Tuning an antibody interface on a SiaC family protein

The surface covered by this antibody is mostly helical, with an acidic patch at one side and exposed nonpolar and basic side chains toward the other. It belongs to a SiaC family regulatory phosphoprotein domain-containing protein from Bacteroidota. All structures and effects on binding here are computed rather than measured, and may be mistaken.

Target sequence: MELISLESTKKTPNVLLDPSGKIRIGGRSIPEDASKFYDNILNWVLDYCHTPSDSTIVDIELEYFNSGSAKFVMQILRELSELLTEGKDLKVNWYYEEGDDDILERGEYYSSILDLEINFIETD

Starting antibody Fv: VH: EVQLVQSGAEVKKPGESLKISCKGSGYFFLRDSFGWVRQMPGKGLEWMGIIDPYDGDTRYSPSFQGQVTISADKSITTAYLQWSSLKASDTAMYYCARAFSSEDIMTVILWGQGTLVTVSS VL: DIVMTQTPLSSPVTLGQPASISCRSSQSLENSSGIEGLSWLQQRPGQPPRLLIYEAEFRKSGVPDRFSGSGAGTDFTLKISRVEAEDVGVYYCMQGKHEPPTFGGGTKVEIK

A model of the two together, with the target as the first chain:
Amino acid sequence: MELISLESTKKTPNVLLDPSGKIRIGGRSIPEDASKFYDNILNWVLDYCHTPSDSTIVDIELEYFNSGSAKFVMQILRELSELLTEGKDLKVNWYYEEGDDDILERGEYYSSILDLEINFIETD
Amino acid sequence: EVQLVQSGAEVKKPGESLKISCKGSGYFFLRDSFGWVRQMPGKGLEWMGIIDPYDGDTRYSPSFQGQVTISADKSITTAYLQWSSLKASDTAMYYCARAFSSEDIMTVILWGQGTLVTVSS
Amino acid sequence: DIVMTQTPLSSPVTLGQPASISCRSSQSLENSSGIEGLSWLQQRPGQPPRLLIYEAEFRKSGVPDRFSGSGAGTDFTLKISRVEAEDVGVYYCMQGKHEPPTFGGGTKVEIK
């Protein structure tokens, strides 16, 4: 599998997709067409989950994201959560700024609805 | 792993008081709420109300307002449903529900095993 | 209160055949973000309800892929592609967009 690294834009986050088991999505995610941006990322995750590393670390460092992005972020986490049912190690870190209840709330919702343990990390 | 464990079945007479409980075990978020749902014998599901255990904010469905009291003890992650004077028509299965609200949408994520309350003379 | 109308009330199905359950709401269940506040619940005989589908289309963890949800706004469908004996029970739609949350009247799925 190929390592994919995308730099952020005004409307899209930075993304690291490392087949060694490192996945990062950070910054702002407000694309007008979320499927156009996220479809390739989701397809990469699906392929990764076929032959995953023994340990996968996921860092979600989104400052804010729109509803279209929210559905894709949830789907990415949902696919990655299947690694746990296959006996692989998965650590999901969800970063949020102090007082940003909306970002924290989104992460808590995903943790609850996906039955996925998420490590919530407050930043200044 | 999150679980909801309700208190055991109750057999009561009309006019008696009753308080049943629902304990959340495992991980629980600040935004998780406890809901209560009634299912009368052979009937569907009826939403009774919900409590946020952190601040005690409680909202009832109109048909249950003033008929029951919903309360919580956040120190032990437990919600309660209480009647001051039971009626035979209170005979039903009572479910607690773990609910999460986000983006103005409430989702019931997990259901307790139910508490059967039988009220008869 | 938002009225949730389920059809059919009873769905006797031959083992291995599909089942389809409709749920209609008296108001749109879509929030400002395009998310549908519609869930599907399964209640097997003698058991508590359990969540099958959330946001109209997503399966809860552990739900078999023969279950699928679709729809938007006021019109929603739950499909079971091939009914198995363990699927016997009552299915409810539930809306969580409007206070108070409300349920459909239920659809009994049974093997004929």

The prefixes H: and L: mark the antibody's heavy and light chains, and target residues have no prefix. Numbering runs sequentially along each chain. Each variant is made from the best design so far, called the baseline, and compared with it.

At the start, H:R31 forms salt bridges with D101, E105 and E108, while H:F29 and H:F100 lie against the helix bearing E108, Y109 and S112. On the light chain, L:Y54 and L:F58 cover M74, and L:K60 pairs with D115.

The first variant combines H:D104E, L:S33L and L:F58Y, and is disfavored by the calculation. Position H:104 has no stable contact in either form, L:L33 keeps the packing and backbone hydrogen bond with S67, and L:Y58 rests on M74 and Q75 as phenylalanine does. The neighboring L:E57 loses its salt bridge to K71, but the mutated residues' own contacts do not explain the result.

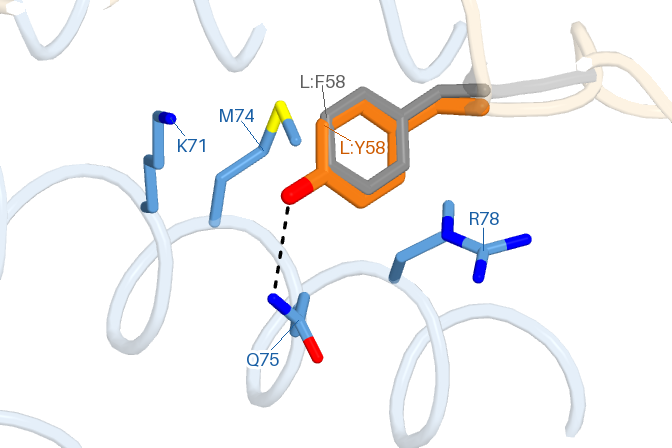
L:F58Y beside K71, M74, Q75 and R78, with the old side chain gray, the new one orange and target residues blue. The close-ups each come from a single predicted structure, whose polar contacts are dashed; some don't hold up in repeat predictions, and the text doesn't count them.

H:R98L, L:G34E and L:R59Q together give a predicted loss. Leucine at the base of CDR-H3 cannot make the arginine's hydrogen bond to S112, and L:E34 finds no lasting partner. L:Q59 keeps the backbone hydrogen bond to R78 while removing a positive charge from its vicinity. Any relief of repulsion seems to be outweighed, perhaps by the missing bond to S112.

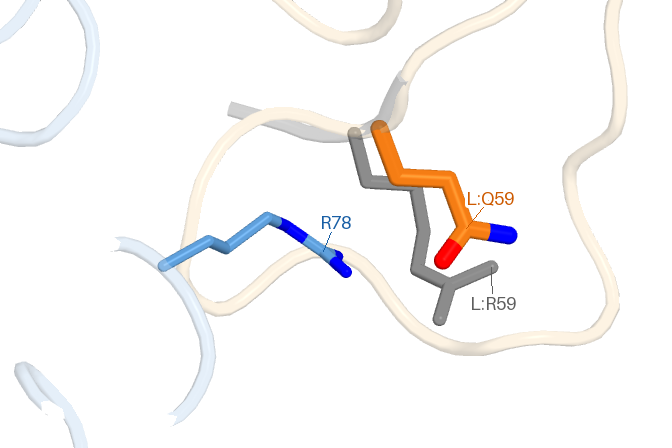
L:R59Q next to target residue R78.

For H:D32Y, H:R98S and L:K60W, the predicted loss is large. The antibody can no longer be placed reliably, so only the old contacts offer clues. H:D32 just grazes S112, whereas H:R98 hydrogen bonds to it, and L:K60 engages both D115 and the backbone of I113. Tryptophan cannot supply the lysine's salt bridge, one plausible part of the cost.

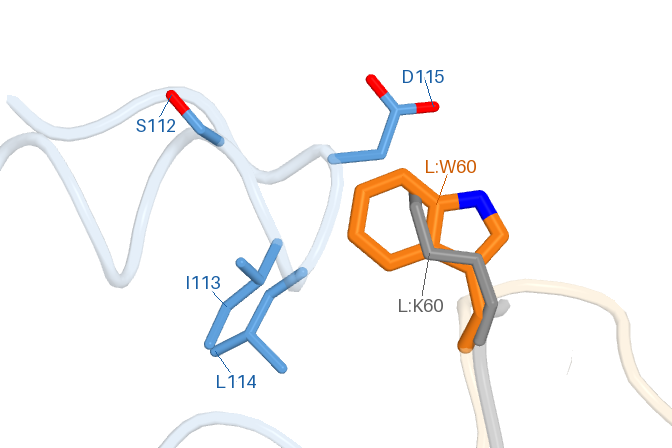
L:K60W with S112, I113, L114 and D115.

The calculation strongly disfavors H:F100Y with L:S33T and L:I35R, and yields no dependable binding geometry. In the baseline, H:F100 lies against E108 and Y109, L:S33 meets S67, and L:I35 has no settled contact. An added hydroxyl, a branched side chain or a new charge could each be responsible.

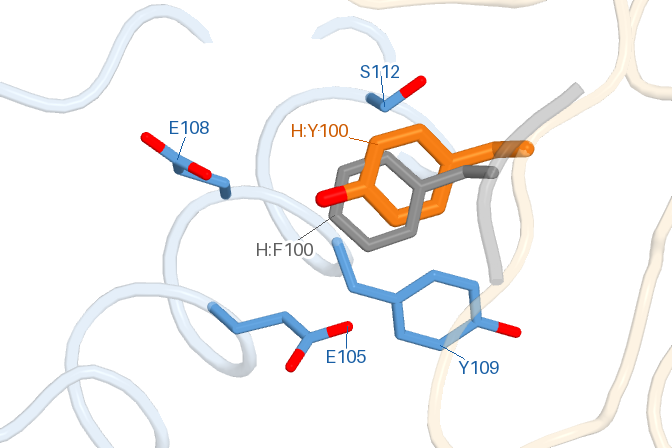
H:F100Y among E105, E108, Y109 and S112.

A variant carrying H:F29L, H:R31Y and H:S102T is computed to be unfavorable. In CDR-H1, the smaller leucine retains E108 and S112 but gives up S111 and F120. H:Y31 hydrogen bonds to D101 but cannot replace the arginine's salt bridges, and H:T102 stays on Y109 while losing E105. Contacts also change elsewhere, but poorer pairing with the acidic patch is a reasonable explanation.

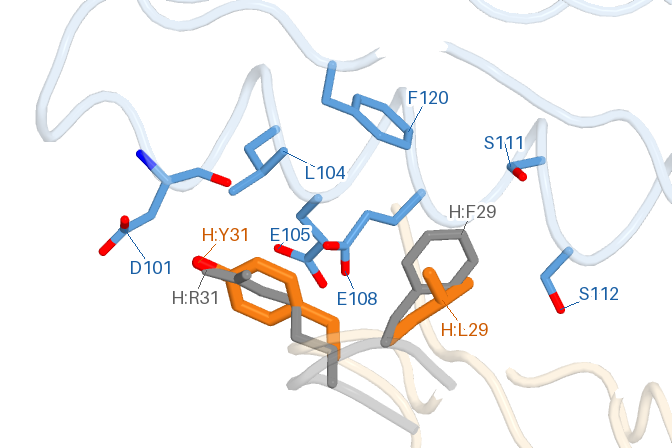
H:R31Y and H:F29L with D101, E105, E108, S112 and F120.

Combining H:F29R, H:R98M and L:Y54W brings a predicted loss. H:R29 makes new hydrogen bonds to S111 and the backbone of L116, and the larger ring at framework position L:54 reaches L114 and bonds to Y109. However, methionine drops the H:R98 bond to S112, and L:K60 loses its salt bridge to D115. New contacts need not make up for those they displace.

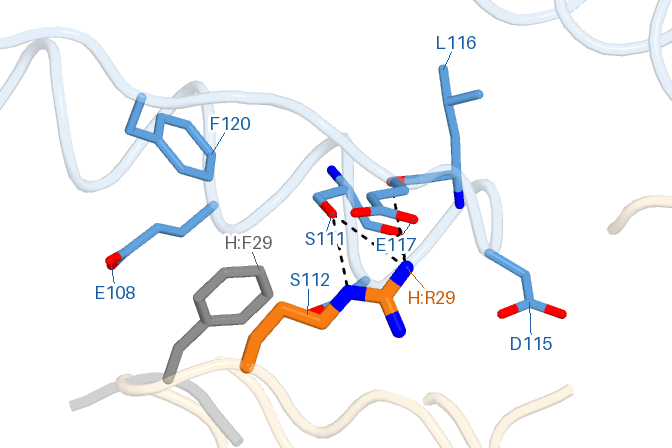
H:F29R near E108, S111, S112, L116 and F120.

With H:F29N, H:R31H and H:S101H, the prediction is essentially unchanged. Asparagine still touches E108 and hydrogen bonds to S112, H:H31 trades the salt bridges for hydrogen bonds to E108, and H:101 remains at the fringe of E105. Neither the phenylalanine nor the arginine appears indispensable, perhaps because polar contacts compensate. The starting design remains the baseline.

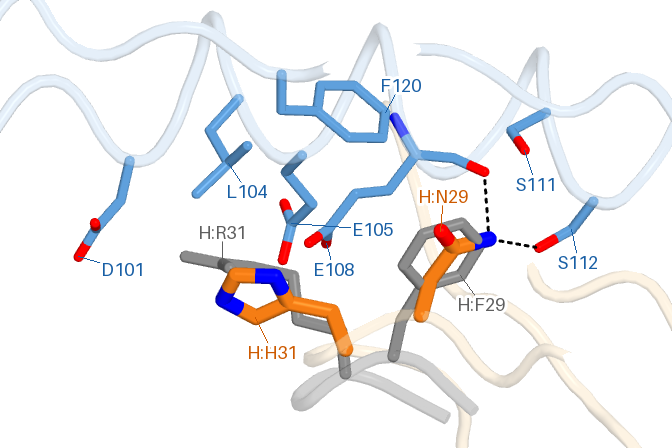
H:F29N and H:R31H with D101, E105, E108 and S112.

H:F29Y, L:Y54Q and L:R59W are strongly disfavored by the calculation, which finds no trustworthy arrangement of the complex. The set removes the ring covering M74 and I113, enlarges the residue beside S111 and F120, and introduces a bulky indole near R78. Loss of nonpolar cover may matter, though its effect cannot be separated from the others.

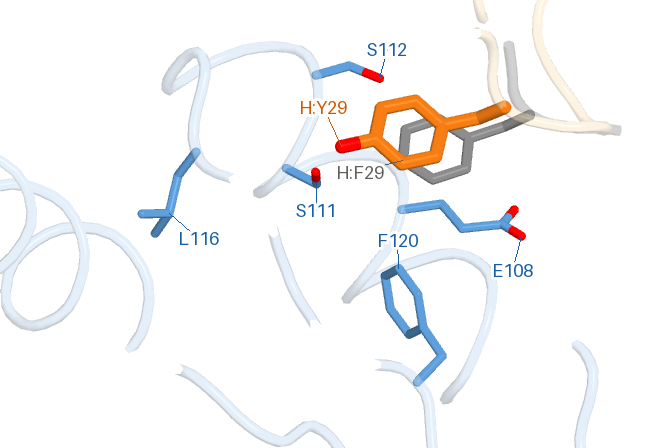
H:F29Y laid onto the baseline pose, beside E108, S111, S112, L116 and F120.

A large predicted loss accompanies H:Y27V, H:F29V and L:R59F, and the antibody's position becomes uncertain. H:Y27 has no persistent contact to lose. Valine is probably too short to span the surface that H:F29 covers, and lacks asparagine's polar group. Phenylalanine at L:59 may also disturb the loop whose backbone meets R78.

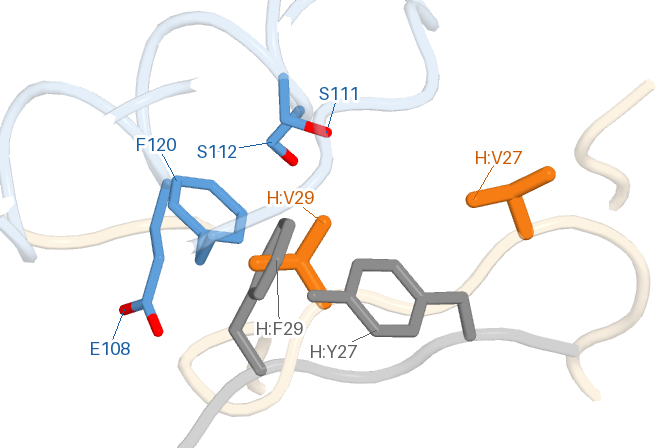
H:F29V and H:Y27V with E108, S111, S112 and F120.

H:F29L and H:R31Y return alongside H:I109V, a combination computed to be highly unfavorable. No reliable complex emerges. The same pair is less costly with H:S102T, so the third mutation seems to matter. Shortening H:I109, which rests on S112, may remove support that the altered CDR-H1 needs.

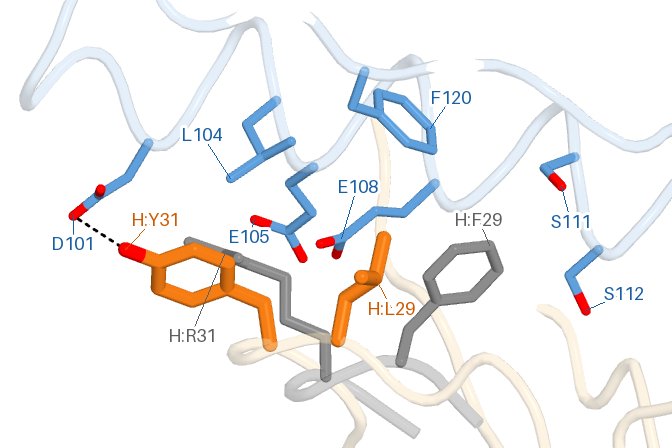
H:R31Y and H:F29L near D101, E105, E108, S111 and F120.

The variant with H:S102G, L:S33N and L:F58L shows a large predicted loss, and its contacts cannot be assigned with confidence. Glycine removes the hydroxyl that bonds to E105 and may loosen CDR-H3. Asparagine alters the small residue against S67, while leucine takes away the flat ring over M74 and Q75. Separate parts of the interface are thus perturbed at once.

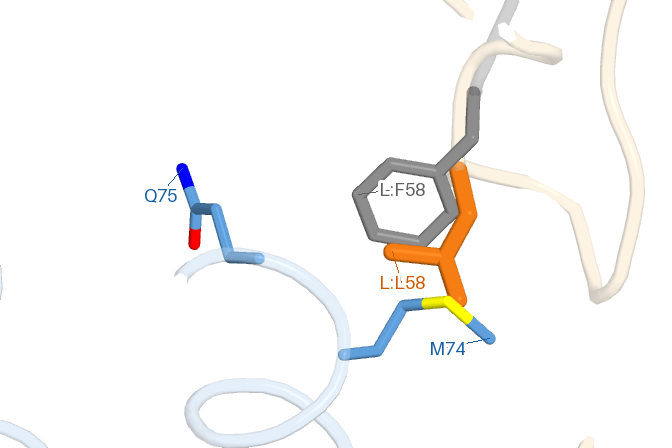
L:F58L beside M74 and Q75.

L:G34D, L:I35M and L:F58Y together give a predicted gain. In CDR-L1, flexible methionine reaches Y109 where isoleucine has no regular contact, although L:D34 finds no partner. L:Y58 stays on M74 but leaves Q75. In the heavy chain, H:R98 switches from S112 to a salt bridge with D115, H:D32 bonds to S112, and H:F29 releases E108 and F120.

Because L:F58Y also occurs in a disfavored variant, the methionine is an appealing explanation, but no variant isolates it. All three mutations enter the baseline.

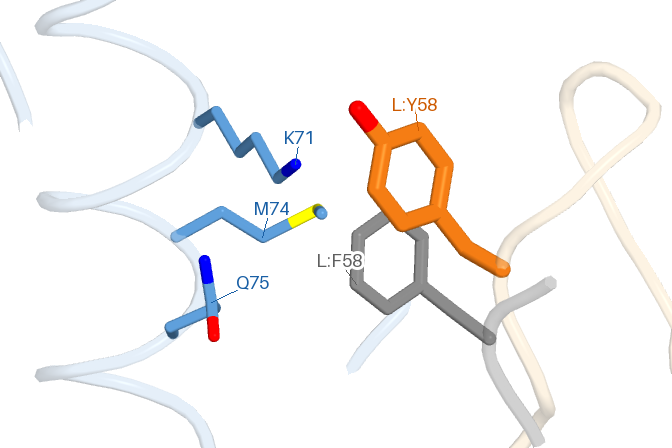
L:F58Y with K71, M74 and Q75.

On this background, H:I109A, L:Y58K and L:R59H are computed to be very unfavorable, leaving the binding mode unresolved. Alanine removes most of a side chain that lies on S112 and I113. Lysine replaces the ring over M74 with a positive charge, which probably suits the neighborhood of K71 and R78 poorly. Since L:R59 bonds to R78 through the backbone, the histidine's role is unclear.

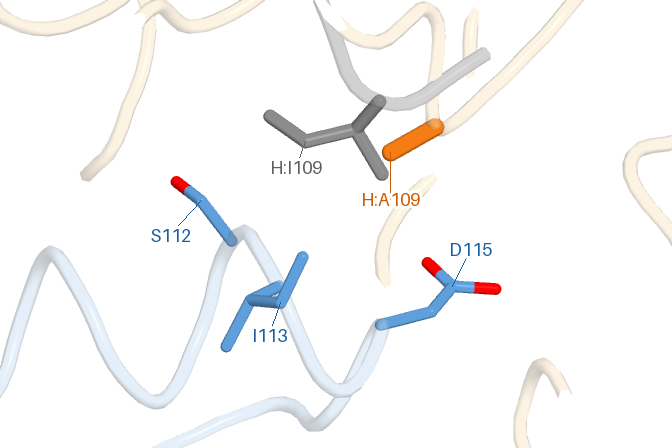
H:I109A near S112, I113 and D115.

Introducing H:E103R, L:E55V and L:K60E produces a large predicted loss. Neither residue at H:103 holds a contact here. L:V55 still touches Y109 but cannot hydrogen bond to it, a role that passes to H:T107. L:E60 loses both the bond to the I113 backbone and the salt bridge to D115. Reversing the charge beside that aspartate is a likely contributor.

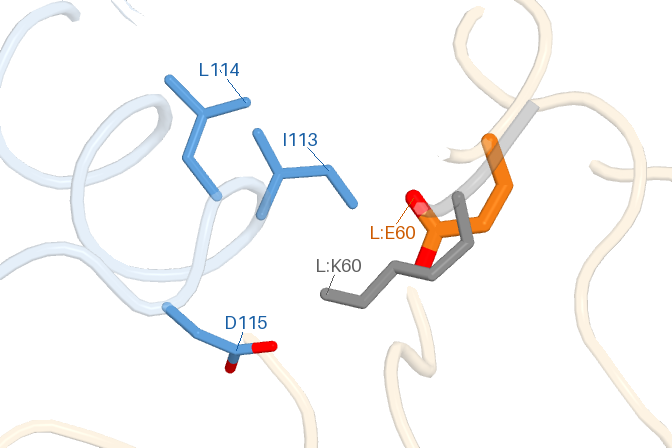
L:K60E beside I113, L114 and D115.

The set H:Y27V, H:F100Q and L:E55Q is favored by the calculation, and the antibody shifts on the target. Valine gives up the contacts that H:Y27 makes in this baseline with E117 and the backbone of I118. H:Q100 leaves E108, stays against Y109 and hydrogen bonds to S112. L:Q55 keeps the bond to Y109 and adds packing against M74, while H:L30 meets E105 and H:R98 returns from D115 to S112.

Neutral amides may suit this partly nonpolar surface because they hydrogen bond without burying a charge. The credit belongs to the set, however, and all three mutations are kept.

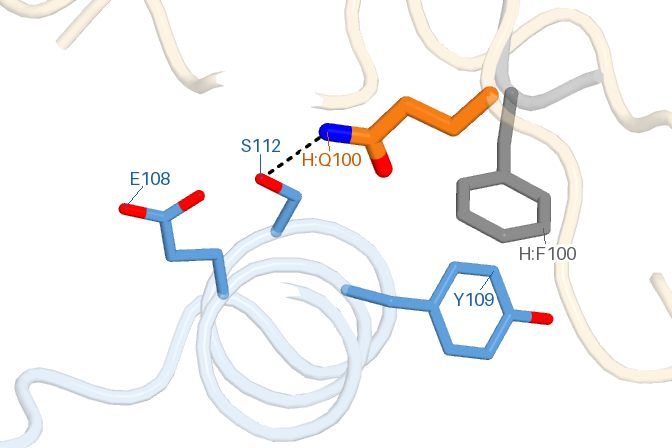
H:F100Q with E108, Y109 and S112, the earlier antibody laid onto the variant's pose.

The best design overall carries H:Y27V, H:F100Q, L:G34D, L:I35M, L:E55Q and L:F58Y. It represents a large predicted gain over the start, and its interface is modelled with confidence.

Final antibody Fv: VH: EVQLVQSGAEVKKPGESLKISCKGSGVFFLRDSFGWVRQMPGKGLEWMGIIDPYDGDTRYSPSFQGQVTISADKSITTAYLQWSSLKASDTAMYYCARAQSSEDIMTVILWGQGTLVTVSS VL: DIVMTQTPLSSPVTLGQPASISCRSSQSLENSSDMEGLSWLQQRPGQPPRLLIYQAEYRKSGVPDRFSGSGAGTDFTLKISRVEAEDVGVYYCMQGKHEPPTFGGGTKVEIK

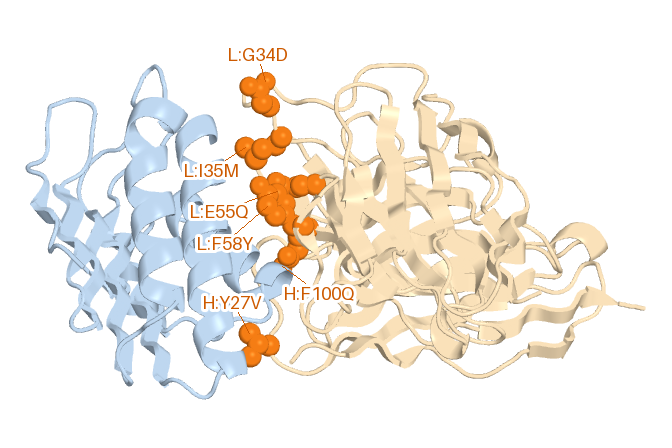
The whole final complex, with the target pale blue, the antibody pale orange and side chains that differ from the start as orange spheres.

Since mutations are always tested in groups, preferences at single positions remain inferences. Around Y109 and S112, the predictions favor side chains that can both pack and hydrogen bond: glutamine at H:100 and L:55, arginine at H:98 and serine at H:102. Over M74 they favor aromatic rings, with L:Y54 extending to I113 and L:Y58 to Q75 and R78. A flexible nonpolar residue suits L:35, where methionine finally rests on K71.

At the edges, the favored design pairs opposite charges: H:R31 with D102 and E105, H:E103 with R106, and L:K60 with D115. The small, polar L:S33 fits against S67 and G68. CDR-H1 allows some latitude, since a variant with asparagine at H:29 and histidine at H:31 is computed to be about neutral.

The predictions argue against removing the positive charge at L:60 or H:98, losing the rings at L:54 or L:58, shortening H:I109, and enlarging L:S33. Every variant that replaces L:R59 is also disfavored, so its apparent charge conflict with R78 is not, by itself, a reason to change it.